Side-chain swaps in an antibody Fv against ChaB

The target was the cyanobacterial cation transport regulator ChaB: MDEQGKDKLPSEVTDKLMDGADQIFMAAFKNGQGDGLSREAALQVAWNSIKQGFVRHDDGSWHRKTSPDDRVLGSGVGGSAS

The starting Fv, numbered sequentially along each chain, was: VH: QVQLVQSGAEVKKPGASVKVSCKVSGYTIDFLGVHWVRQAPGKGLEWMGGFNNSLGLKIYAQKFQGRVTMTEDTSTDTAYMELSSLRSEDTAVYYCATSVYLDLTAADFDPWGQGTLVTVSS VL: QSVVTQPPSVSAAPGQKVTISCSGSSSNIGSDSVSWYQQLPGTAPKLLIYDDDDRESGIPDRFSGSKSGTSATLGITGLQTGDEADYYCGTRDSSTKSAVFGGGTKLTVL

In silico complex, binder last:
Amino acid sequence: MDEQGKDKLPSEVTDKLMDGADQIFMAAFKNGQGDGLSREAALQVAWNSIKQGFVRHDDGSWHRKTSPDDRVLGSGVGGSAS
Amino acid sequence: QVQLVQSGAEVKKPGASVKVSCKVSGYTIDFLGVHWVRQAPGKGLEWMGGFNNSLGLKIYAQKFQGRVTMTEDTSTDTAYMELSSLRSEDTAVYYCATSVYLDLTAADFDPWGQGTLVTVSS
Amino acid sequence: QSVVTQPPSVSAAPGQKVTISCSGSSSNIGSDSVSWYQQLPGTAPKLLIYDDDDRESGIPDRFSGSKSGTSATLGITGLQTGDEADYYCGTRDSSTKSAVFGGGTKLTVL
């Protein structure tokens, strides 16, 4: 039950989820699964949790909202994975 | 629920390129990891690469570096995989698939597209 | 050849039990989660097991997964003719930062 190794995110992901966003994402995802949500629904809940307190910068990284302007402007939409 | 629908089968000559599409419905592609996996006739599954637009991450398998380009159009929720300089060994079914983890390389793909047969013959 | 290996085939009679192994290294199975897929003839792969031992929604409990060290195992009990398929394990390889699949195992139900 307590297999900490399978809960780790690789560094290339944690480098994009700043200010504790990686921990919040994983906690929300696991709580959703513990509540019986499908993996798809748990993913949606986890992202909704991130969007409440974090903004996406142009390079795809997510940072904690620090001001009303940060919450309104948003960022990270210019980086294409294509 | 998320669903993936791919473009139809293609027949190509060696040296050409192919671009396969993968239309996502049920959620925005902007917050999904999208991966491409191929399977040659009678062979196993081979991961080609993936991207996660929500994190601005894209990784190609070493074997395909320089020949593969993976893109997406978030306005149409469509992912694309383009493979250039085709050879007969590239004949395969090409699948798109999504991942629930943020890790682009976690092998927990669900759901999968129906597959697109690409045949390379002279 | 895949860096993660599976037996090429296994067989058992209806109602019996079978296991399918998946052997890797410390850079993949030993340090990362393992998933299992069923591929019925002519269809896309279907996720059965993720995170080593968690069943995907809708997968019956006669499918089970486990991991020990650098090896993983898919167990199937109460075999049915509809279980005849190819089975793949999948994992992450940290040294190449890539997803990797085992070579696949053909299950025949005799």

All structures and effects on binding were computed predictions, not measurements.

Carrying heavy-chain Gly56Asp, the first candidate was predicted to attach about as firmly as the starting Fv. Glycine in this CDR-H2 position had grazed target Lys16, Asp59 and Gly60, and aspartate made similarly faint contacts, extending to Arg56 and Asp58. Neighbouring heavy-chain Leu55 gained a backbone hydrogen bond to target Lys16, but the swap was not kept.

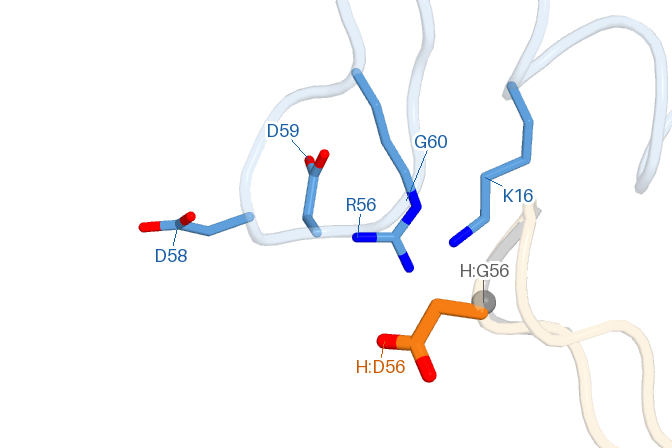
Heavy-chain Gly56Asp near target Lys16, Arg56, Asp58, Asp59 and Gly60, with the old side chain gray, the new one orange and target residues blue. The close-ups each come from a single predicted structure, whose polar contacts are dashed; the text counts only contacts that most of the models share.

Next came light-chain Tyr50Arg + Asp53Gly, and predicted binding worsened. Framework Tyr50 had hydrogen-bonded to target Gln33 and rested against Arg39, while Asp53 in CDR-L2 only brushed target Lys6. The candidate could not be placed reliably. An arginine beside target Arg39 might have been repelled, but neither swap was tested alone.

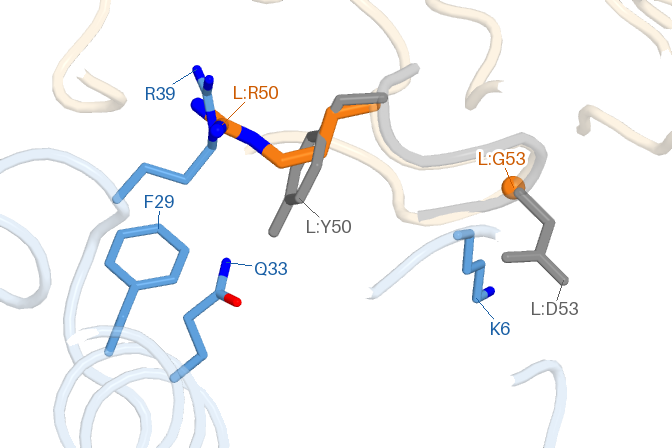
Light-chain Tyr50Arg + Asp53Gly laid onto the earlier pose, with target Lys6, Phe29, Gln33 and Arg39.

Heavy-chain Ser54Ala greatly strengthened predicted binding and gave the new parent sequence. Both residues lay against target Trp47 and made a backbone hydrogen bond to Trp62, so the contacts did not explain the gain. Plausibly a small nonpolar side chain suited this aromatic surface better than a hydroxyl, which is costly to bury without a partner.

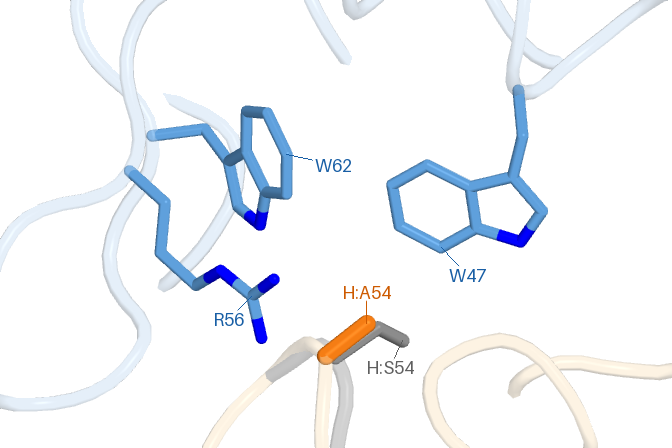
Heavy-chain Ser54Ala with target Trp47, Arg56 and Trp62.

With heavy-chain Asn53Asp, the Fv was expected to attach far less firmly. The CDR-H2 asparagine had only skimmed target Arg56. An acid might seem a natural partner for that arginine, but no dependable pose emerged, leaving the cause unclear.

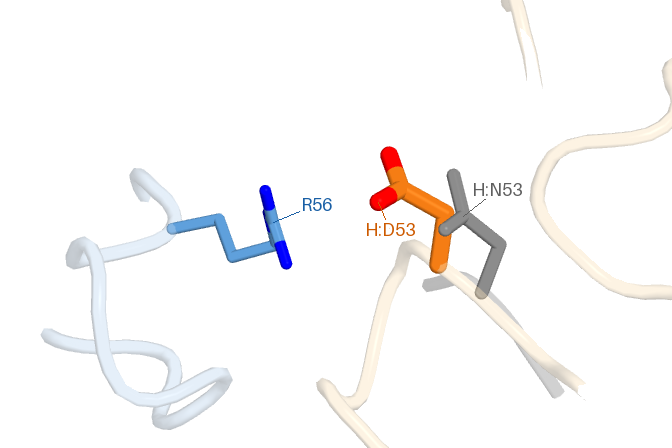
Heavy-chain Asn53Asp beside target Arg56.

For heavy-chain Ala54Leu + Leu102Phe, modelled binding worsened sharply. Ala54 had sat against target Trp47, and Leu102 in CDR-H3 had nestled among target Leu9, Val13, Phe25 and Trp47. Both swaps added bulk and may have crowded this patch, though the uncertain structure could not show which mattered.

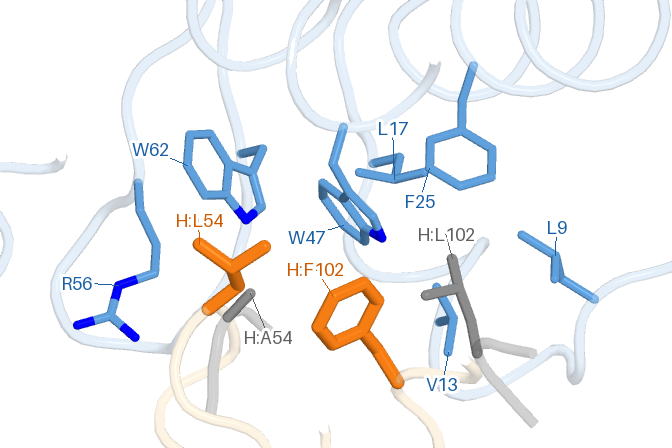
Heavy-chain Ala54Leu + Leu102Phe with target Leu9, Val13, Leu17, Phe25, Trp47, Arg56 and Trp62.

Heavy-chain Asp30Glu strengthened predicted binding and joined the parent sequence. This CDR-H1 position kept its salt bridge to Arg56 on a target strand, and heavy-chain Asn53 gained backbone and side-chain hydrogen bonds to the same arginine. The extra methylene may have let both residues engage it comfortably.

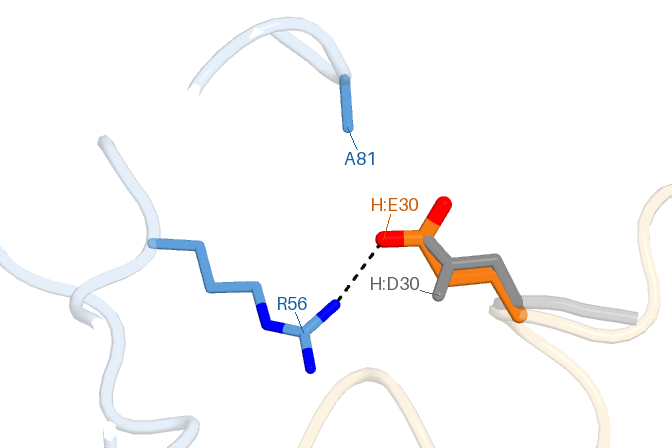
Heavy-chain Asp30Glu with target Arg56 and Ala81.

Carrying heavy-chain Leu102Phe alone, the Fv was predicted to hold far less firmly. Phenylalanine retained target Leu9 but lost Val13, Phe25 and Trp47. Heavy-chain Val100 also lost target Phe29, and heavy-chain Asp103 came near the like-charged target Glu12, although light-chain Arg92 gained a salt bridge there. The rigid ring apparently fitted poorly, so hydrophobicity alone was not enough.

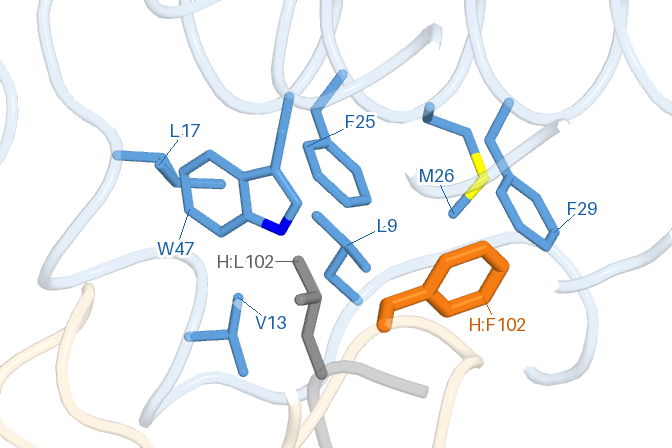
Heavy-chain Leu102Phe with target Leu9, Val13, Leu17, Phe25, Met26, Phe29 and Trp47.

Then came heavy-chain Leu102Asn, for which computed binding worsened greatly. Asparagine is close to leucine in size but polar, and it left the hydrophobic cluster to lie against target Pro10. New contacts from heavy-chain Tyr101 to target Met26 and Phe29 did not compensate. The site seemed to need both leucine's shape and its nonpolar character.

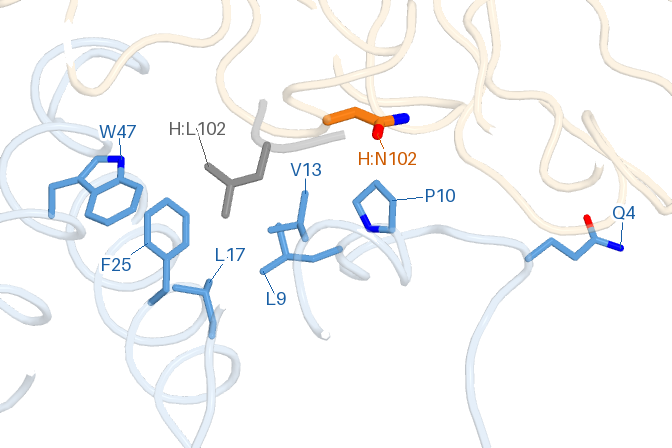
Heavy-chain Leu102Asn with target Gln4, Leu9, Pro10, Val13, Leu17, Phe25 and Trp47.

Heavy-chain Tyr27Gly weakened predicted binding. The CDR-H1 tyrosine had leaned on Gln44 in a target helix, whereas glycine made no lasting contact. Losing the ring probably cost buried surface and may have loosened the loop.

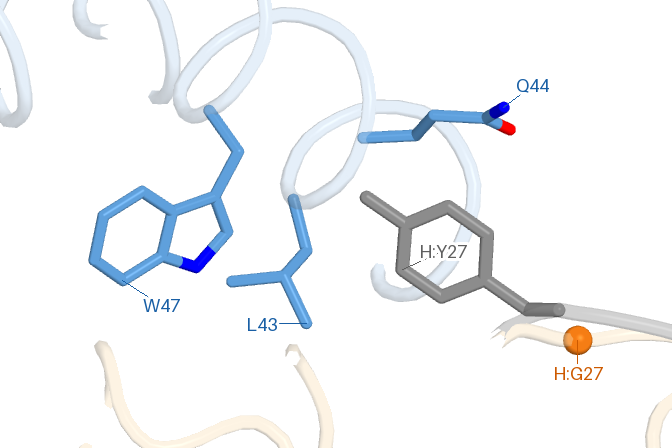
Heavy-chain Tyr27Gly with target Leu43, Gln44 and Trp47.

With heavy-chain Asn53Asp + Asp110Thr, the Fv was expected to attach less firmly. Asp53 kept the backbone hydrogen bond to target Arg56 but lost the side-chain one, while position 110 in CDR-H3 only grazed target Arg39 either way. The earlier loss with Asn53Asp alone made it the likelier cause, perhaps because a neutral amide suited this spot better than another acid.

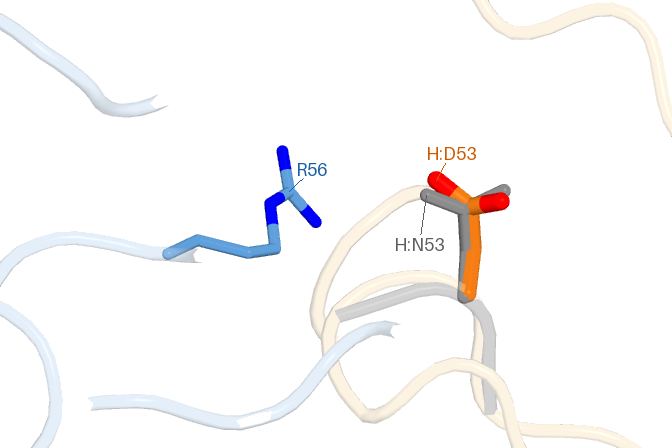
Heavy-chain Asn53Asp with target Arg56.

For heavy-chain Leu57Arg + Tyr101His, predicted binding worsened sharply. Leu57 in CDR-H2 had rested on target Val13 and Lys16, while Tyr101 in CDR-H3 made only marginal contact with target Arg39. Arginine would bring positive charge near that lysine, but without a trustworthy pose or separate tests, this remained a guess.

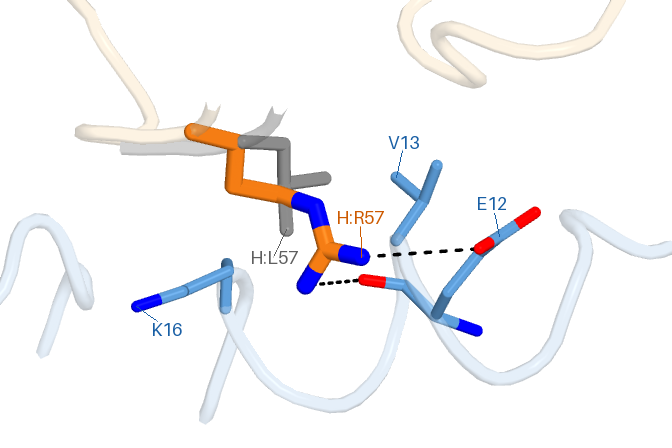
Heavy-chain Leu57Arg with target Glu12, Val13 and Lys16.

Heavy-chain Asp103Ala weakened modelled binding. Alanine touched target Pro10 just as this CDR-H3 aspartate had, and the light chain even gained contacts, including a salt bridge from its Arg92 to target Glu12. The contacts did not account for the loss.

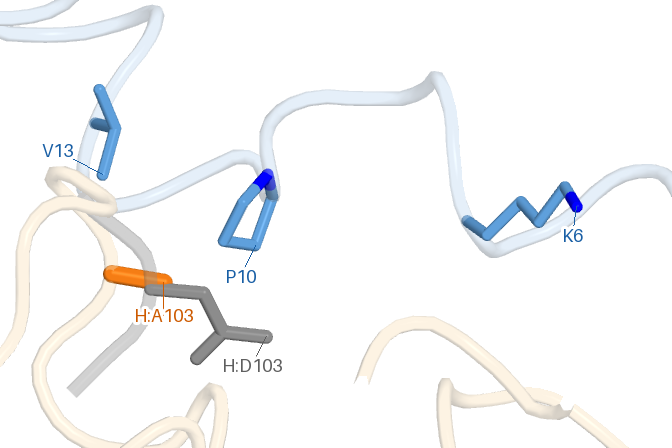
Heavy-chain Asp103Ala with target Lys6, Pro10 and Val13.

Carrying heavy-chain Gly56Asp + Asp110Ser, the Fv was predicted to attach more firmly, and this became the parent sequence. Asp56 now made a backbone hydrogen bond to target Lys16, although heavy-chain Leu55 lost contact with target Trp47. Ser110, like the aspartate, merely skimmed target Arg39. Since Gly56Asp alone had been neutral on the starting Fv and Asp110Ser was never isolated, the credit belonged to the pair in this background.

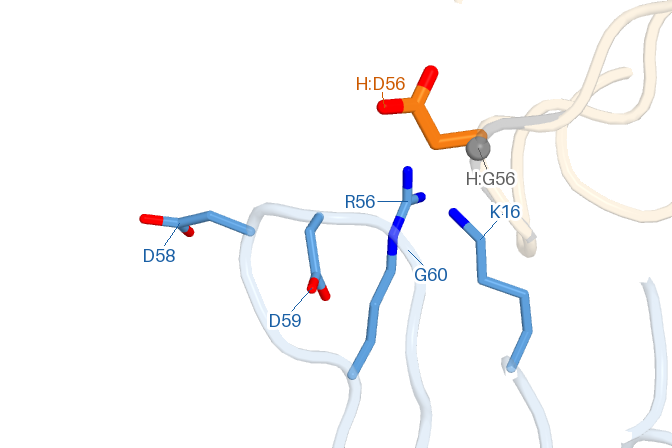
Heavy-chain Gly56Asp with target Lys16, Arg56, Asp58, Asp59 and Gly60.

Next was heavy-chain Thr105Leu + light-chain Ser33Asp, and predicted binding held roughly level. Neither residue at CDR-H3 position 105 steadily reached the target, and the CDR-L1 swap gave up only a faint touch on target Lys6. Both sites appeared peripheral, and the parent sequence stayed.

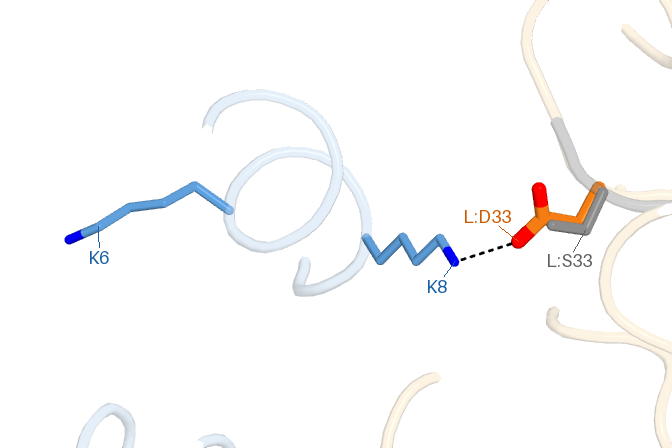
Light-chain Ser33Asp with target Lys6 and Lys8.

Heavy-chain Asn52Leu left computed binding essentially unchanged. Neither side chain at this CDR-H2 position made steady target contact. Heavy-chain Val100, Tyr101 and Leu102 picked up contacts with target Gln4, near the N-terminus, with no evident benefit, and the swap was dropped.

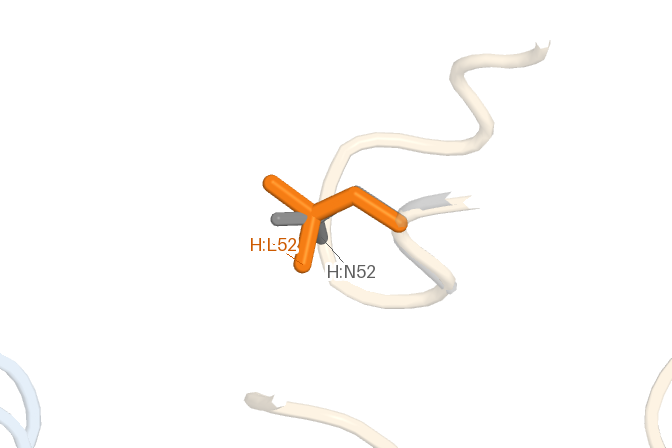
Heavy-chain Asn52Leu, with no target residue close enough to draw.

With heavy-chain Leu102Asn + Ser110Asn, the Fv was expected to attach far less firmly. Asn102 kept target Trp47 but lost Leu9, Val13 and Phe25, and Asn110 no longer reached target Arg39. Heavy-chain Asn53 also lost its side-chain hydrogen bond to target Arg56. Given its earlier result alone, Leu102Asn probably explained most of the drop.

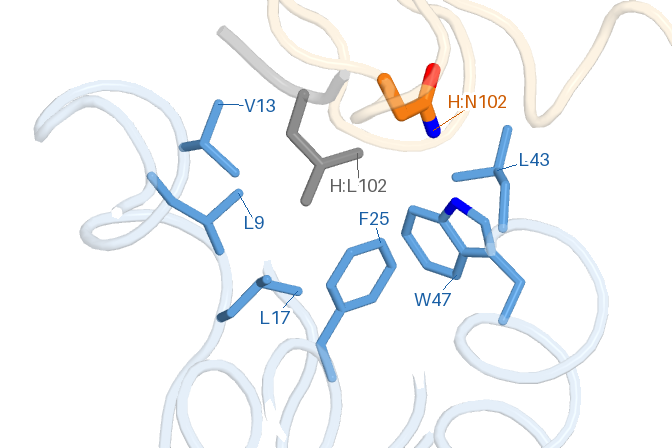
Heavy-chain Leu102Asn with target Leu9, Val13, Leu17, Phe25, Leu43 and Trp47.

For light-chain Ser33Asp + Asp54Lys, predicted binding held about steady, and neither swap was kept. Asp33 formed a salt bridge with target Lys6, while position 54 in CDR-L2 stayed clear of the target. Heavy-chain Asp56 meanwhile lost its backbone hydrogen bond to target Lys16. That may have offset the gain, or an ion pair with a loop lysine may simply have been worth little.

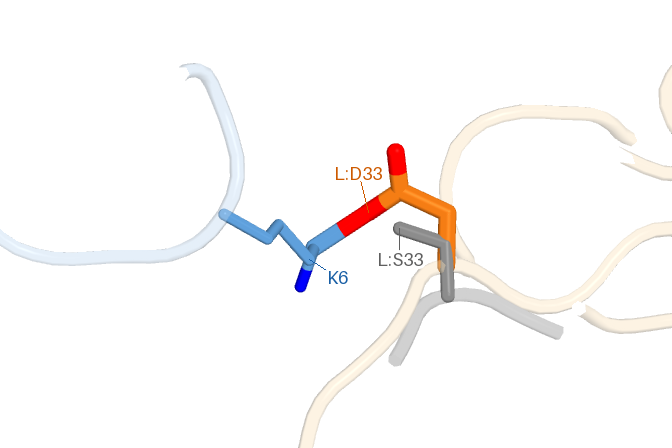
Light-chain Ser33Asp with target Lys6.

The best design overall carried heavy-chain Asp30Glu + Ser54Ala + Gly56Asp + Asp110Ser. It had a confidently modelled interface and was predicted to bind far better than the starting Fv.

Its sequence was: VH: QVQLVQSGAEVKKPGASVKVSCKVSGYTIEFLGVHWVRQAPGKGLEWMGGFNNALDLKIYAQKFQGRVTMTEDTSTDTAYMELSSLRSEDTAVYYCATSVYLDLTAADFSPWGQGTLVTVSS VL: QSVVTQPPSVSAAPGQKVTISCSGSSSNIGSDSVSWYQQLPGTAPKLLIYDDDDRESGIPDRFSGSKSGTSATLGITGLQTGDEADYYCGTRDSSTKSAVFGGGTKLTVL

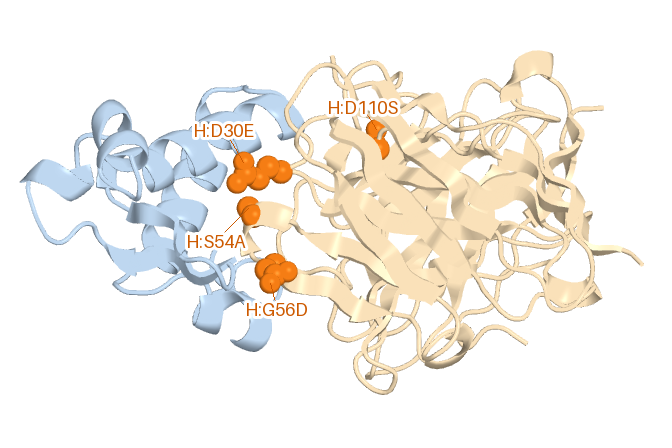
The final complex, with the target pale blue, the Fv pale orange and side chains differing from the start as orange spheres.

The predictions favored a close nonpolar fit to the target's helices. Heavy-chain Leu102 among target Leu9, Val13, Phe25 and Trp47 tolerated neither an aromatic ring nor a polar amide, and heavy-chain position 54 did much better with alanine than serine against target Trp47. Heavy-chain Tyr27 on target Gln44 was worth keeping. Heavy-chain Phe31, Leu55 and Val100 supplied further packing but were never varied.

Around that core, target Arg56 was best served by heavy-chain Glu30 with a neutral Asn53, and the heavy-chain Asp56 and Ser110 pair helped. Target Arg39 was held by salt bridges from heavy-chain Asp108 and light-chain Glu56, both untested. The predictions argued against aspartate at heavy-chain 53, alanine at heavy-chain 103 and, more tentatively, arginine at heavy-chain 57 or light-chain 50. Extra contacts with target Gln4 and Lys6 brought no predicted gain.